A binder for this site on the thiol reductase thioredoxin from Flavobacteriales faces a surface of mixed chemistry. Nonpolar side chains on the target's helices lie among lysines, a glutamate and loops bearing tyrosines and serines. Covering nonpolar surface is generally favorable, but taking water away from a charged or polar group is costly unless that group gains a new partner. The problem is to meet both demands with one small fold, here a minibinder of 94 residues.

Target sequence: MCLGKYYITTCEIKTLCEIFGKKYDMEKVMNVTSENFNEVVLNSKVPVMVGFYDKFSAPCKILAPKMEILAEEFNEIITVTKIDVEFNQNIVIDYFVKNTPAILIFKNGVVFERIIGMSSISEYKLMINRALED

Starting binder sequence: PLELDGEPRRYDSSDDAFDALRDMMEAQGEDLDDLEEVREAIDEDGEDYDGAGTTFFAQRYRVAGDPDWRYVLMGFDADDNLVFHYDRRARPAQ

A model of the two together, with the target as the first chain:
């Protein structure tokens, strides 16, 4: 029996959704780490949204479902990712992320725009749409 | 498998769901600071969680074989998409 941290797992979320008579079809937000950041984010052919999070922070807990909504809506248009700051400090330092949550959009391997702190889904959609403009 | 503390109850407003979860936690002597921070963060994030057919559930539950209770609040839009969740593991009683 495992005494987990103060964090609900994806399996528990899916089970609770089923109990409440609701859908939780699939997790669309891709996890990134220092090991795959270049391949997934910097070498991407589409814009990449990267959510910097600390899983114990209340604002970061609220960010997670917003990112899943964005990942579903912009599926195959952008890549939506998340990175745990506790285990990826080199990336955090390289991109000057001092506070979480933070959202960065990468376009053509460079930071296009950033929002520090939490914002609304509508604001994140505007951010994505700006990155999609040529 | 999950073990629920009572039947799931649906709430039509975020405030009612937060109040219900707070009452559940308070009845067990839980620290409410984290819940209050999440509630404040909701006010700051610019979303209208009570718009167009959003439904909420607040539940105390545990995982089978785990003695520690947990608390969850979940919000679903009119299309049954999860649009909000909060979770917390219970602290041991003092």
């Amino acid at each position: 029996m495992c005494l987990g941290k103060y964090y609900i797992t994806t399996c528990e979320i899916k089970t609770l959704c089923e109990i409440f008579g609701k859908k939780y079809d699939m997790e669309k937000v891709m996890n990134v780490t220092s090991e795959n950041f270049n391949e997934v984010v910097l070498n991407s052919k589409v814009p990449v949204m990267v959510g910097f999070y600390d899983k114990f922070s209340a604002p970061c807990k609220i960010l997670a479902p917003k990112m899943e909504i964005l990942a579903e809506e912009f599926n195959e248009i952008i890549t939506v990712t998340k990175i745990d700051v506790e285990f990826n400090q080199n990336i955090v330092i390289d991109y000057f992320v001092k506070n979480t949550p933070a959202i960065l959009i990468f376009k053509n391997g460079v930071v296009f725009e950033r929002i520090i702190g939490m914002s609304s889904i509508s604001e994140y959609k505007l951010m994505i749409n700006r990155a999609l403009e040529d | 498998p999950l073990e629920l503390d009572g039947e799931p109850r649906r709430y039509d407003s975020s405030d009612d769901a937060f109040d219900a979860l707070r009452d559940m936690m308070e009845a067990q002597g839980e620290d409410l600071d984290d819940l209050e921070e999440v509630r404040e963060a909701i006010d700051e994030d610019g979303e209208d969680y009570d718009g167009a057919g959003t439904t909420f559930f607040a539940q105390r539950y545990r995982v089978a074989g785990d003695p520690d209770w947990r608390y969850v609040l979940m919000g679903f839009d009119a299309d049954d998409n999860l649009v909000f969740h909060y979770d917390r593991r219970a602290r041991p009683a003092q």

All the complexes described here are computed models, and the binding outcomes are predictions drawn from them, not measurements. Each trial makes replacements in the template, the best binder so far. The first template is the starting design, which has no reliably modeled position on the target.

## Trial 1: D66→V

The binder loop replacement D66→V is predicted to be neutral. It exchanges a carboxylate for a small nonpolar branch, but neither version has a dependable placement from which to read contacts. The template keeps D66.

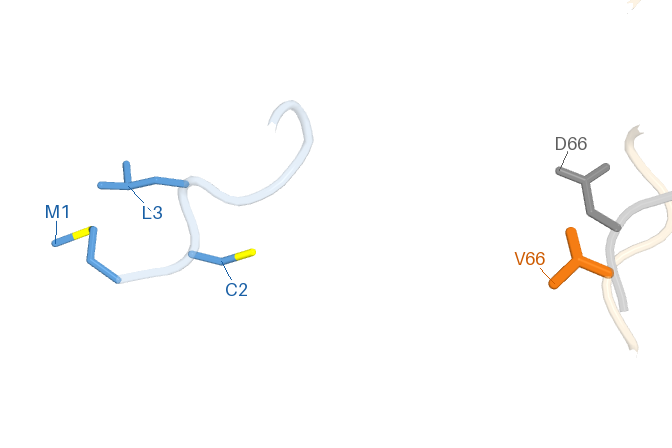
Binder D66→V, with the old side chain in gray, the new one in orange, and target M1, C2 and L3 in blue. Each close-up shows one of several predicted models, with close polar atoms joined by dashes; the text counts only contacts that most of the models share.

## Trial 2: G65→N and F76→Q

With G65→N in a loop and F76→Q in strand 3, the binder ranks worse. Its position on the target remains uncertain. Losing either glycine's backbone freedom or phenylalanine's nonpolar ring could be responsible, and neither replacement is kept.

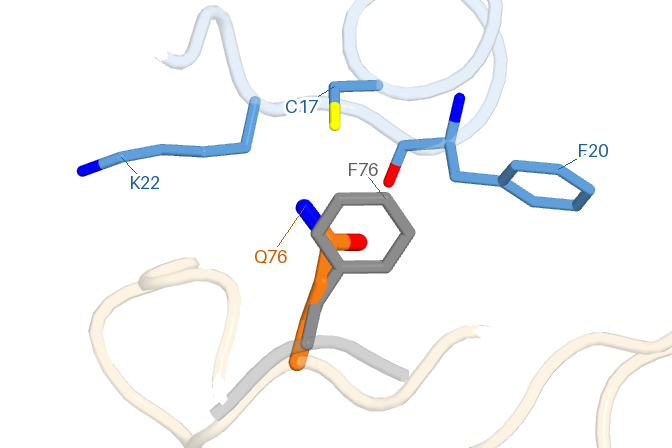
Binder F76→Q, shown with target C17, F20 and K22.

## Trial 3: D80→N

Predicted binding is essentially unchanged by D80→N, in a binder loop. Asparagine preserves the size and shape of aspartate while removing its charge. That alone does not settle the binder onto the target, and the template stays as it is.

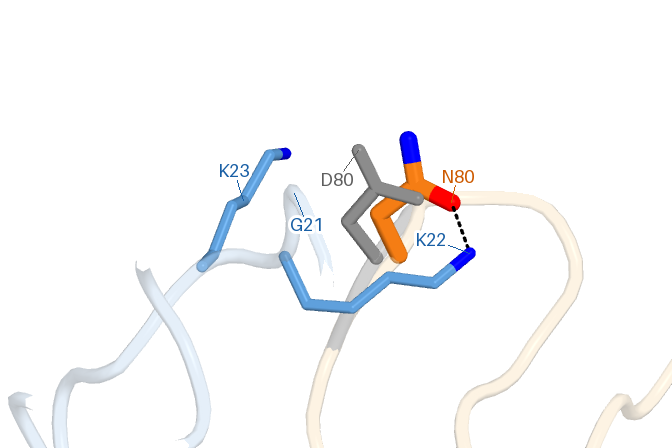
Binder D80→N, shown with target G21, K22 and K23.

## Trial 4: F76→E and D87→W

Combining F76→E in binder strand 3 with D87→W in strand 4 is predicted to be deleterious. One strand trades an aromatic ring for a charge, and the other does the reverse. No trustworthy contacts are available to distinguish their effects, and both are discarded.

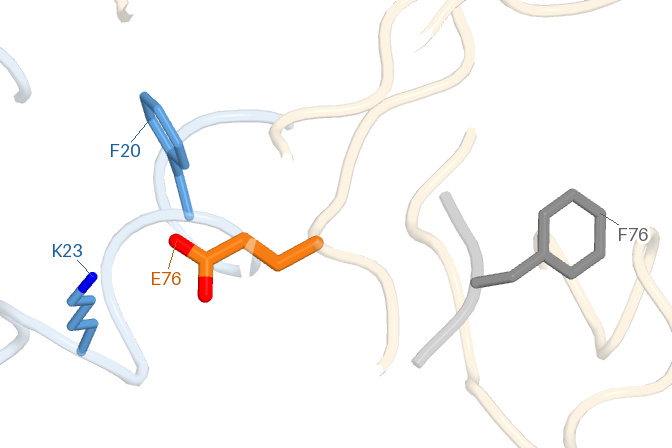
Binder F76→E with target F20 and K23, the old binder superimposed on the new pose.

## Trial 5: E47→D and F76→L

Computed binding goes down with E47→D in binder helix 2 and F76→L in strand 3, so the template stands. The complex is still poorly defined. Glutamine, glutamate and now nonpolar leucine at position 76 have all accompanied a decline, which suggests a preference for phenylalanine, although each comes with a second replacement.

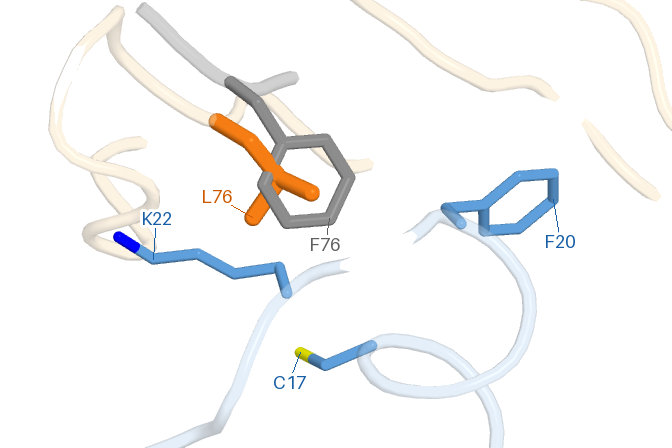
Binder F76→L, shown with target C17, F20 and K22.

## Trial 6: E47→H and V83→Y

A binder carrying E47→H in helix 2 and V83→Y in strand 4 ranks worse and is set aside. The helix loses an acid while the strand gains a much bulkier side chain. Without a reliable model of the interface, the cause remains open.

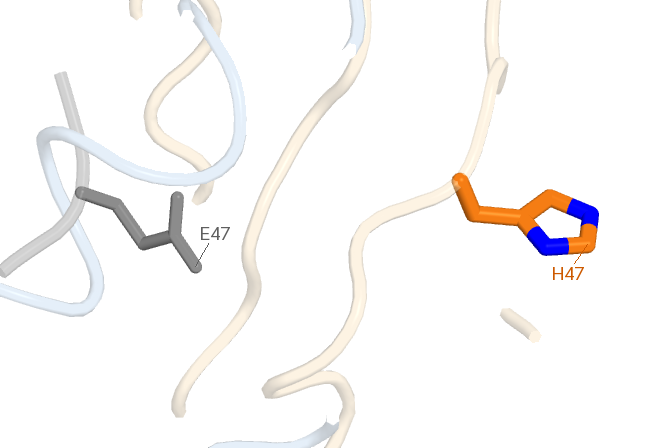
Binder E47→H, the old binder superimposed on the new pose, with no target residue near enough to draw.

## Trial 7: E47→D and M74→K

Pairing E47→D with M74→K, in binder strand 3, reduces predicted binding. Lysine puts a charge where methionine offers a flexible nonpolar chain, which could be costly if the position is buried. However, the placement is again uncertain, and E47→D, shared with trial 5, may contribute. The starting design remains the template.

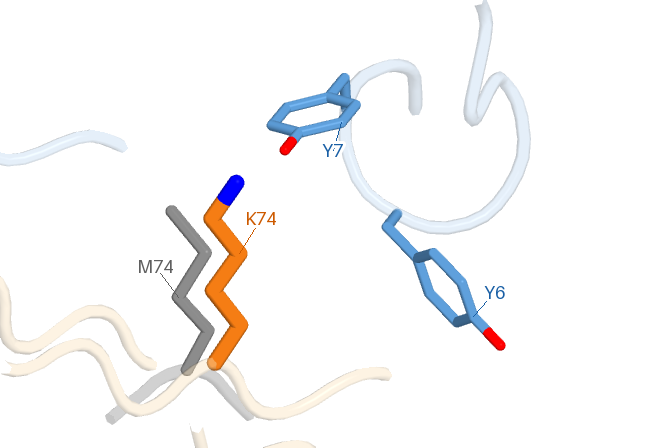
Binder M74→K with target Y6 and Y7, the old binder superimposed on the new pose.

## Trial 8: D80→S

With the single loop replacement D80→S, the binder ranks better. It now takes up a well-defined position, in which S80 just grazes target K22 and K23.

Such light contact explains little by itself. Since asparagine also removes the charge at this position and is neutral, the likelier cause is serine's smaller size or its hydroxyl, either of which might help the binder loop lie against the target loop. S80 enters the template.

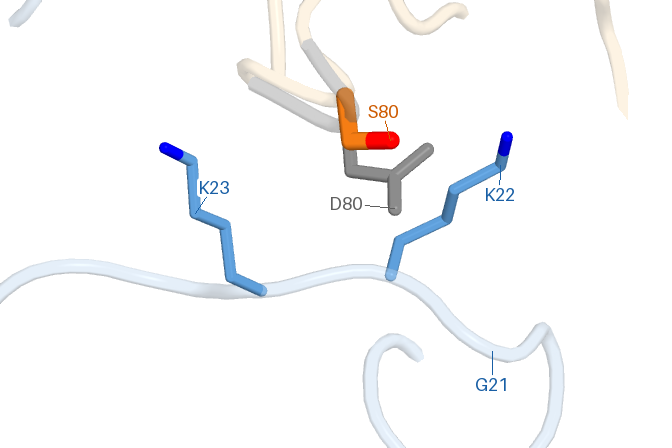
Binder D80→S, shown with target G21, K22 and K23.

## Trial 9: A41→V and R70→Q

Computed binding goes up when A41→V in binder helix 2 joins R70→Q in strand 3. Alanine only skims target P59 and I62, whereas the larger valine rests against target I62 and M118, a suitable match of nonpolar side chains. At binder position 70, a salt bridge to target E12 becomes a hydrogen bond.

Other contacts along helix 2 shift. Binder E37 now meets target P59, and binder D48 lies against target I121 and hydrogen-bonds to its backbone. Binder D45 gives up a backbone hydrogen bond to target K66 and its packing with K66 and M118. Better filling by valine is a plausible source of the gain, but the replacements are not tested separately. Both are carried forward.

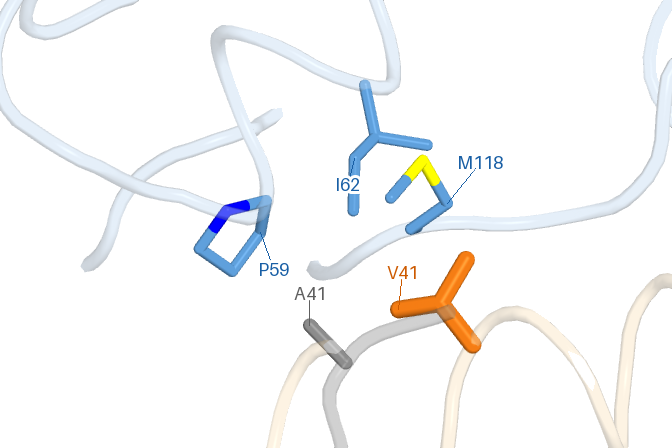
Binder A41→V, shown with target P59, I62 and M118.

## Trial 10: D45→E and R89→F

Together, D45→E in binder helix 2 and R89→F in the loop after strand 4 greatly improve predicted binding. Where arginine touches target Y6, phenylalanine lies across target K5, Y6 and Y7. An aromatic ring is chemically suited to tyrosines and to the hydrocarbon stem of lysine.

The longer acid at binder position 45 keeps the salt bridge to target K66 but no longer touches target S120. Binder V38 also loses its packing with target I62, and binder D48 its contacts with target I121. The gain may come from broader coverage of the target loop, a better-placed salt bridge, or both. The template takes E45 and F89.

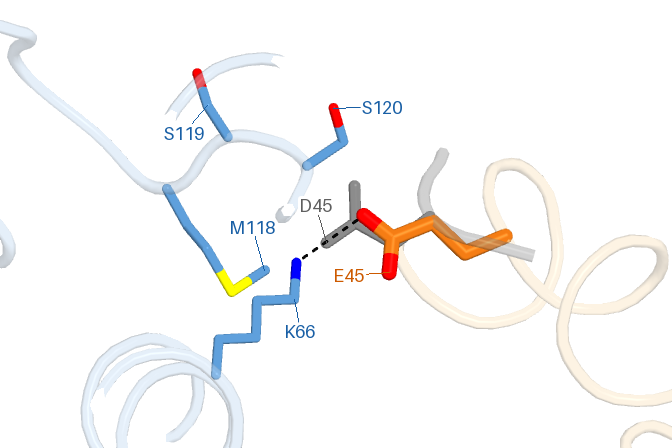
Binder D45→E, shown with target K66, M118, S119 and S120.

## Trial 11: I42→F and F89→R

With I42→F in helix 2 and the reversion F89→R, the binder ranks far worse. Position 42 has no persistent target contact in either form. Binder R89 touches target K5 and hydrogen-bonds to its backbone, but leaves the tyrosines.

More distant contacts also disappear: binder Q59 against target F20, and the hydrogen bonds from binder S80 and H85 to the backbone of target K23 and I62, respectively. New packing of binder V38 with target A58 and I62, and of binder E45 with target M118, does not compensate. One interpretation is that the bulky F42 disturbs the binder's own packing and thereby shifts the interface. Neither replacement is kept.

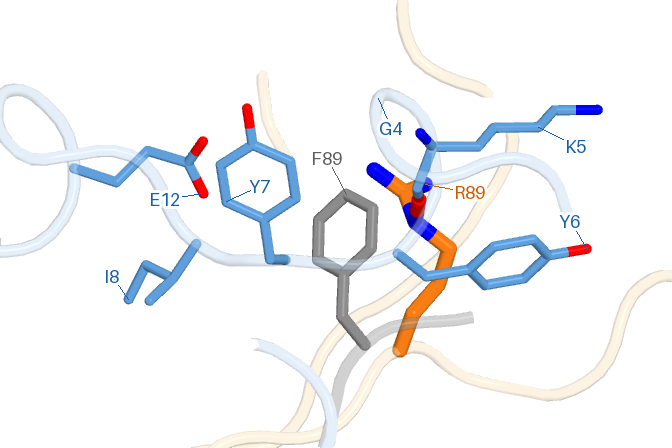
Binder F89→R, shown with target G4 through I8 and E12.

## Trial 12: G51→Q and F89→R

The same reversion, F89→R, is predicted to be neutral when accompanied by G51→Q in binder helix 2. Neither residue at position 51 steadily engages the target. Binder R89 retains target Y6 while losing K5 and Y7, and binder L2 gains contact with target I19.

Phenylalanine at 89 is therefore not indispensable. Either Q51 indirectly offsets its loss, or E45 supplies much of the gain in trial 10. The result also strengthens the suspicion against F42 in trial 11. The template is unchanged.

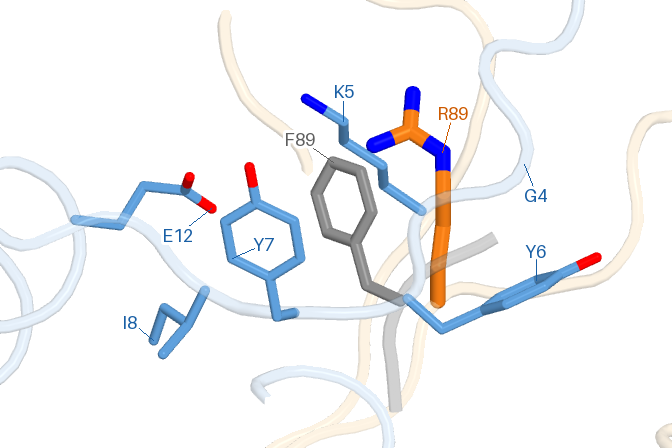
Binder F89→R, with target G4, K5, Y6, Y7, I8 and E12 drawn.

## Trial 13: R88→M and F89→I

Computed binding goes down sharply with R88→M, at the end of binder strand 4, and the adjacent F89→I. Binder R88 brushes target K61, whereas methionine makes no lasting contact. Isoleucine at 89 reaches target Y6 but not K5 or Y7.

Elsewhere, binder M74 gains target I13, and the hydrogen bond between binder S80 and target K23 becomes one between backbones. Arginine at 89 has similarly narrow contact in trial 12 without a net penalty, so these contacts do not fully explain the drop. Isoleucine's branched shape or the loss of R88's charge may matter. Both replacements are discarded.

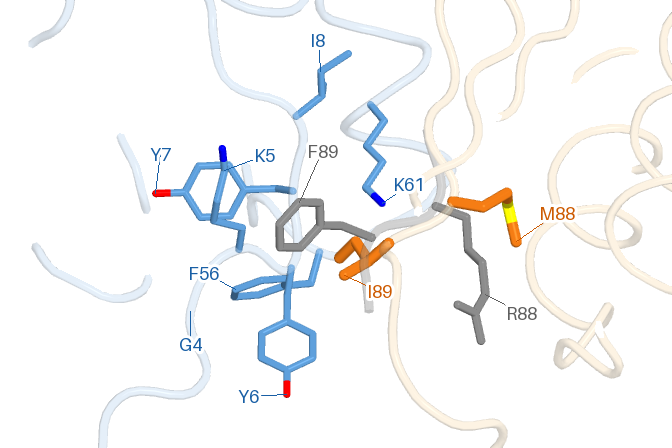
Binder R88→M and F89→I, shown with target G4 through I8, F56 and K61.

## Trial 14: L82→A

On its own, the binder loop replacement L82→A is predicted to be strongly deleterious. In the template, leucine nestles against target M26, and with alanine the whole binder can no longer be placed reliably. A methyl group probably cannot span the distance to the methionine, suggesting that this nonpolar contact is an anchor. L82 stays.

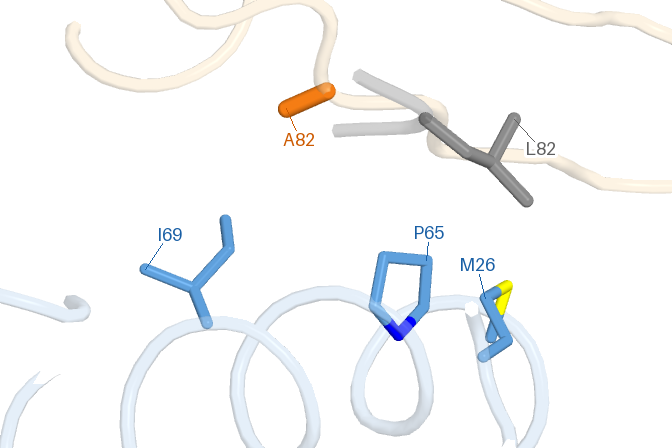
Binder L82→A with target M26, P65 and I69, the variant superimposed on the template's pose.

## Trial 15: V38→L and D87→W

Predicted binding is greatly reduced by V38→L in binder helix 2 together with D87→W in strand 4. In the template, V38 only lightly meets target A58 and I62. Binder D87 does more, lying against target I8 and K61 and forming both a salt bridge and a backbone hydrogen bond with K61.

The variant has no dependable placement. Tryptophan cannot supply the salt bridge and may be too large, though crowding by L38 is also possible. The template keeps V38 and D87.

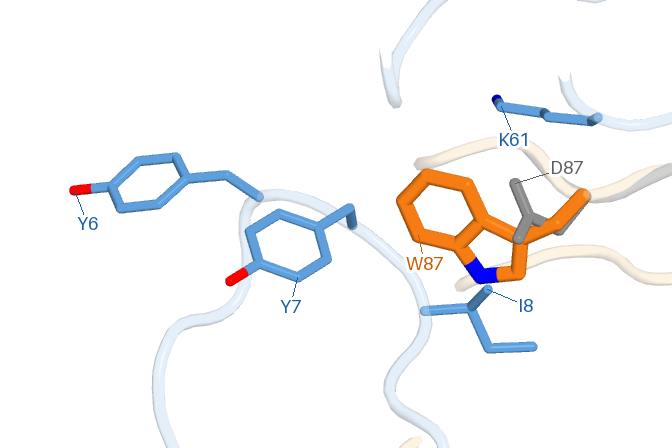
Binder D87→W with target Y6, Y7, I8 and K61, the variant superimposed on the template's pose.

## Trial 16: V83→A

The binder with V83→A alone, in strand 4, ranks far worse. Valine sits against target I69, and shortening it leaves the complex ill defined. Alanine offers less nonpolar surface and favors strand structure less, so both the contact and the supporting strand may suffer. V83 is retained.

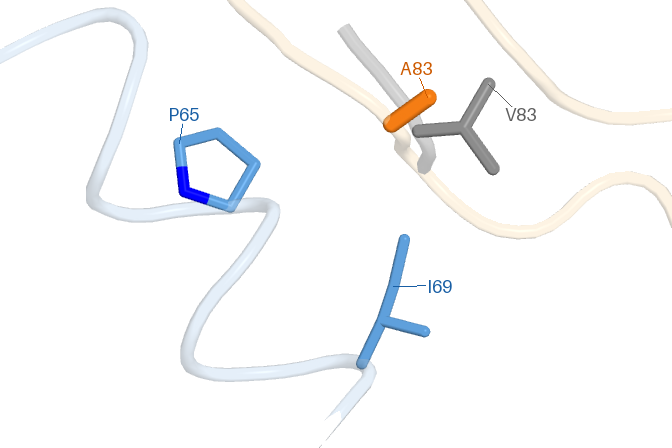
Binder V83→A, shown with target P65 and I69.

## Trial 17: E37→S and F89→R

When E37→S in binder helix 2 accompanies F89→R, computed binding goes down. Serine still touches target P59, as glutamate does. Binder R89 contacts target K5 and Y6 and hydrogen-bonds to the K5 backbone, but misses Y7. Given the neutral result of trial 12, the loss of E37 may contribute, although its contacts show no reason why. Neither replacement is adopted.

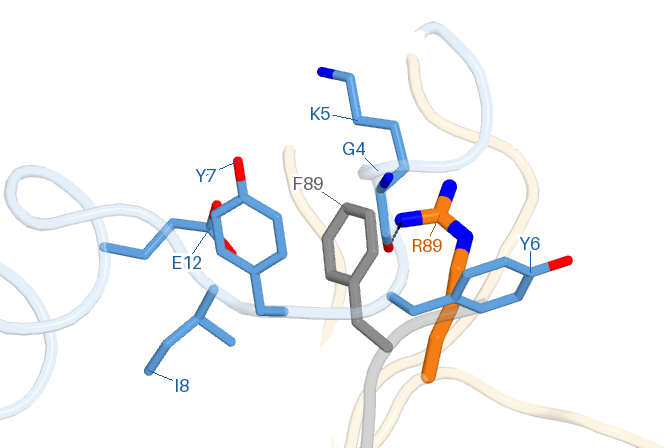
Binder F89→R, with target residues G4 through I8 and E12 drawn.

## What this target asks of a binder

The overall best design is the template from trial 10, which carries A41→V, D45→E, R70→Q, D80→S and R89→F and ranks far better than the start.

Final binder sequence: PLELDGEPRRYDSSDDAFDALRDMMEAQGEDLDDLEEVREVIDEEGEDYDGAGTTFFAQRYRVAGDPDWQYVLMGFDADSNLVFHYDRFARPAQ

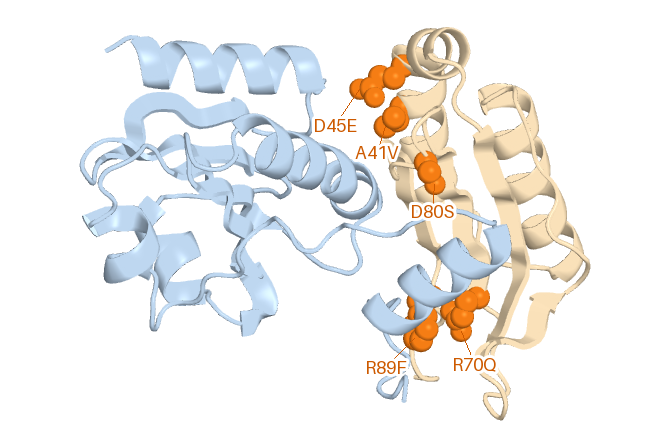
The whole final complex, with the target in pale blue, the binder in pale orange and side chains that differ from the start as orange spheres.

The predictions favor a largely nonpolar sheet face against the target's helices. Binder V72 and M74 cover target L16, while binder F57, M74 and F76 gather around target F20. The clearest evidence concerns binder L82 and V83, which appear to need nonpolar side chains larger than alanine to reach target M26 and I69. On helix 2, a modest nonpolar branch at binder position 41 fits target I62 and M118.

Around these contacts, the best model pairs acids with lysines, binder E45 with target K66 and binder D87 with target K61. Binder Y61 hydrogen-bonds to target E12, and the backbone of binder H85 to that of target I62. Serine is preferred over aspartate or asparagine at binder position 80, where it ultimately hydrogen-bonds to the backbone of target K23. Phenylalanine at binder position 89 covers target K5 through Y7 most fully, although arginine is tolerated in one combination.

Above all, the predictions argue against trimming binder L82 or V83 to alanine. More tentatively, because the evidence comes from paired replacements, they disfavor extra bulk at binder positions 38, 42, 83 and 87, a positive charge at 74, and the loss of binder E37, E47, F76 or R88.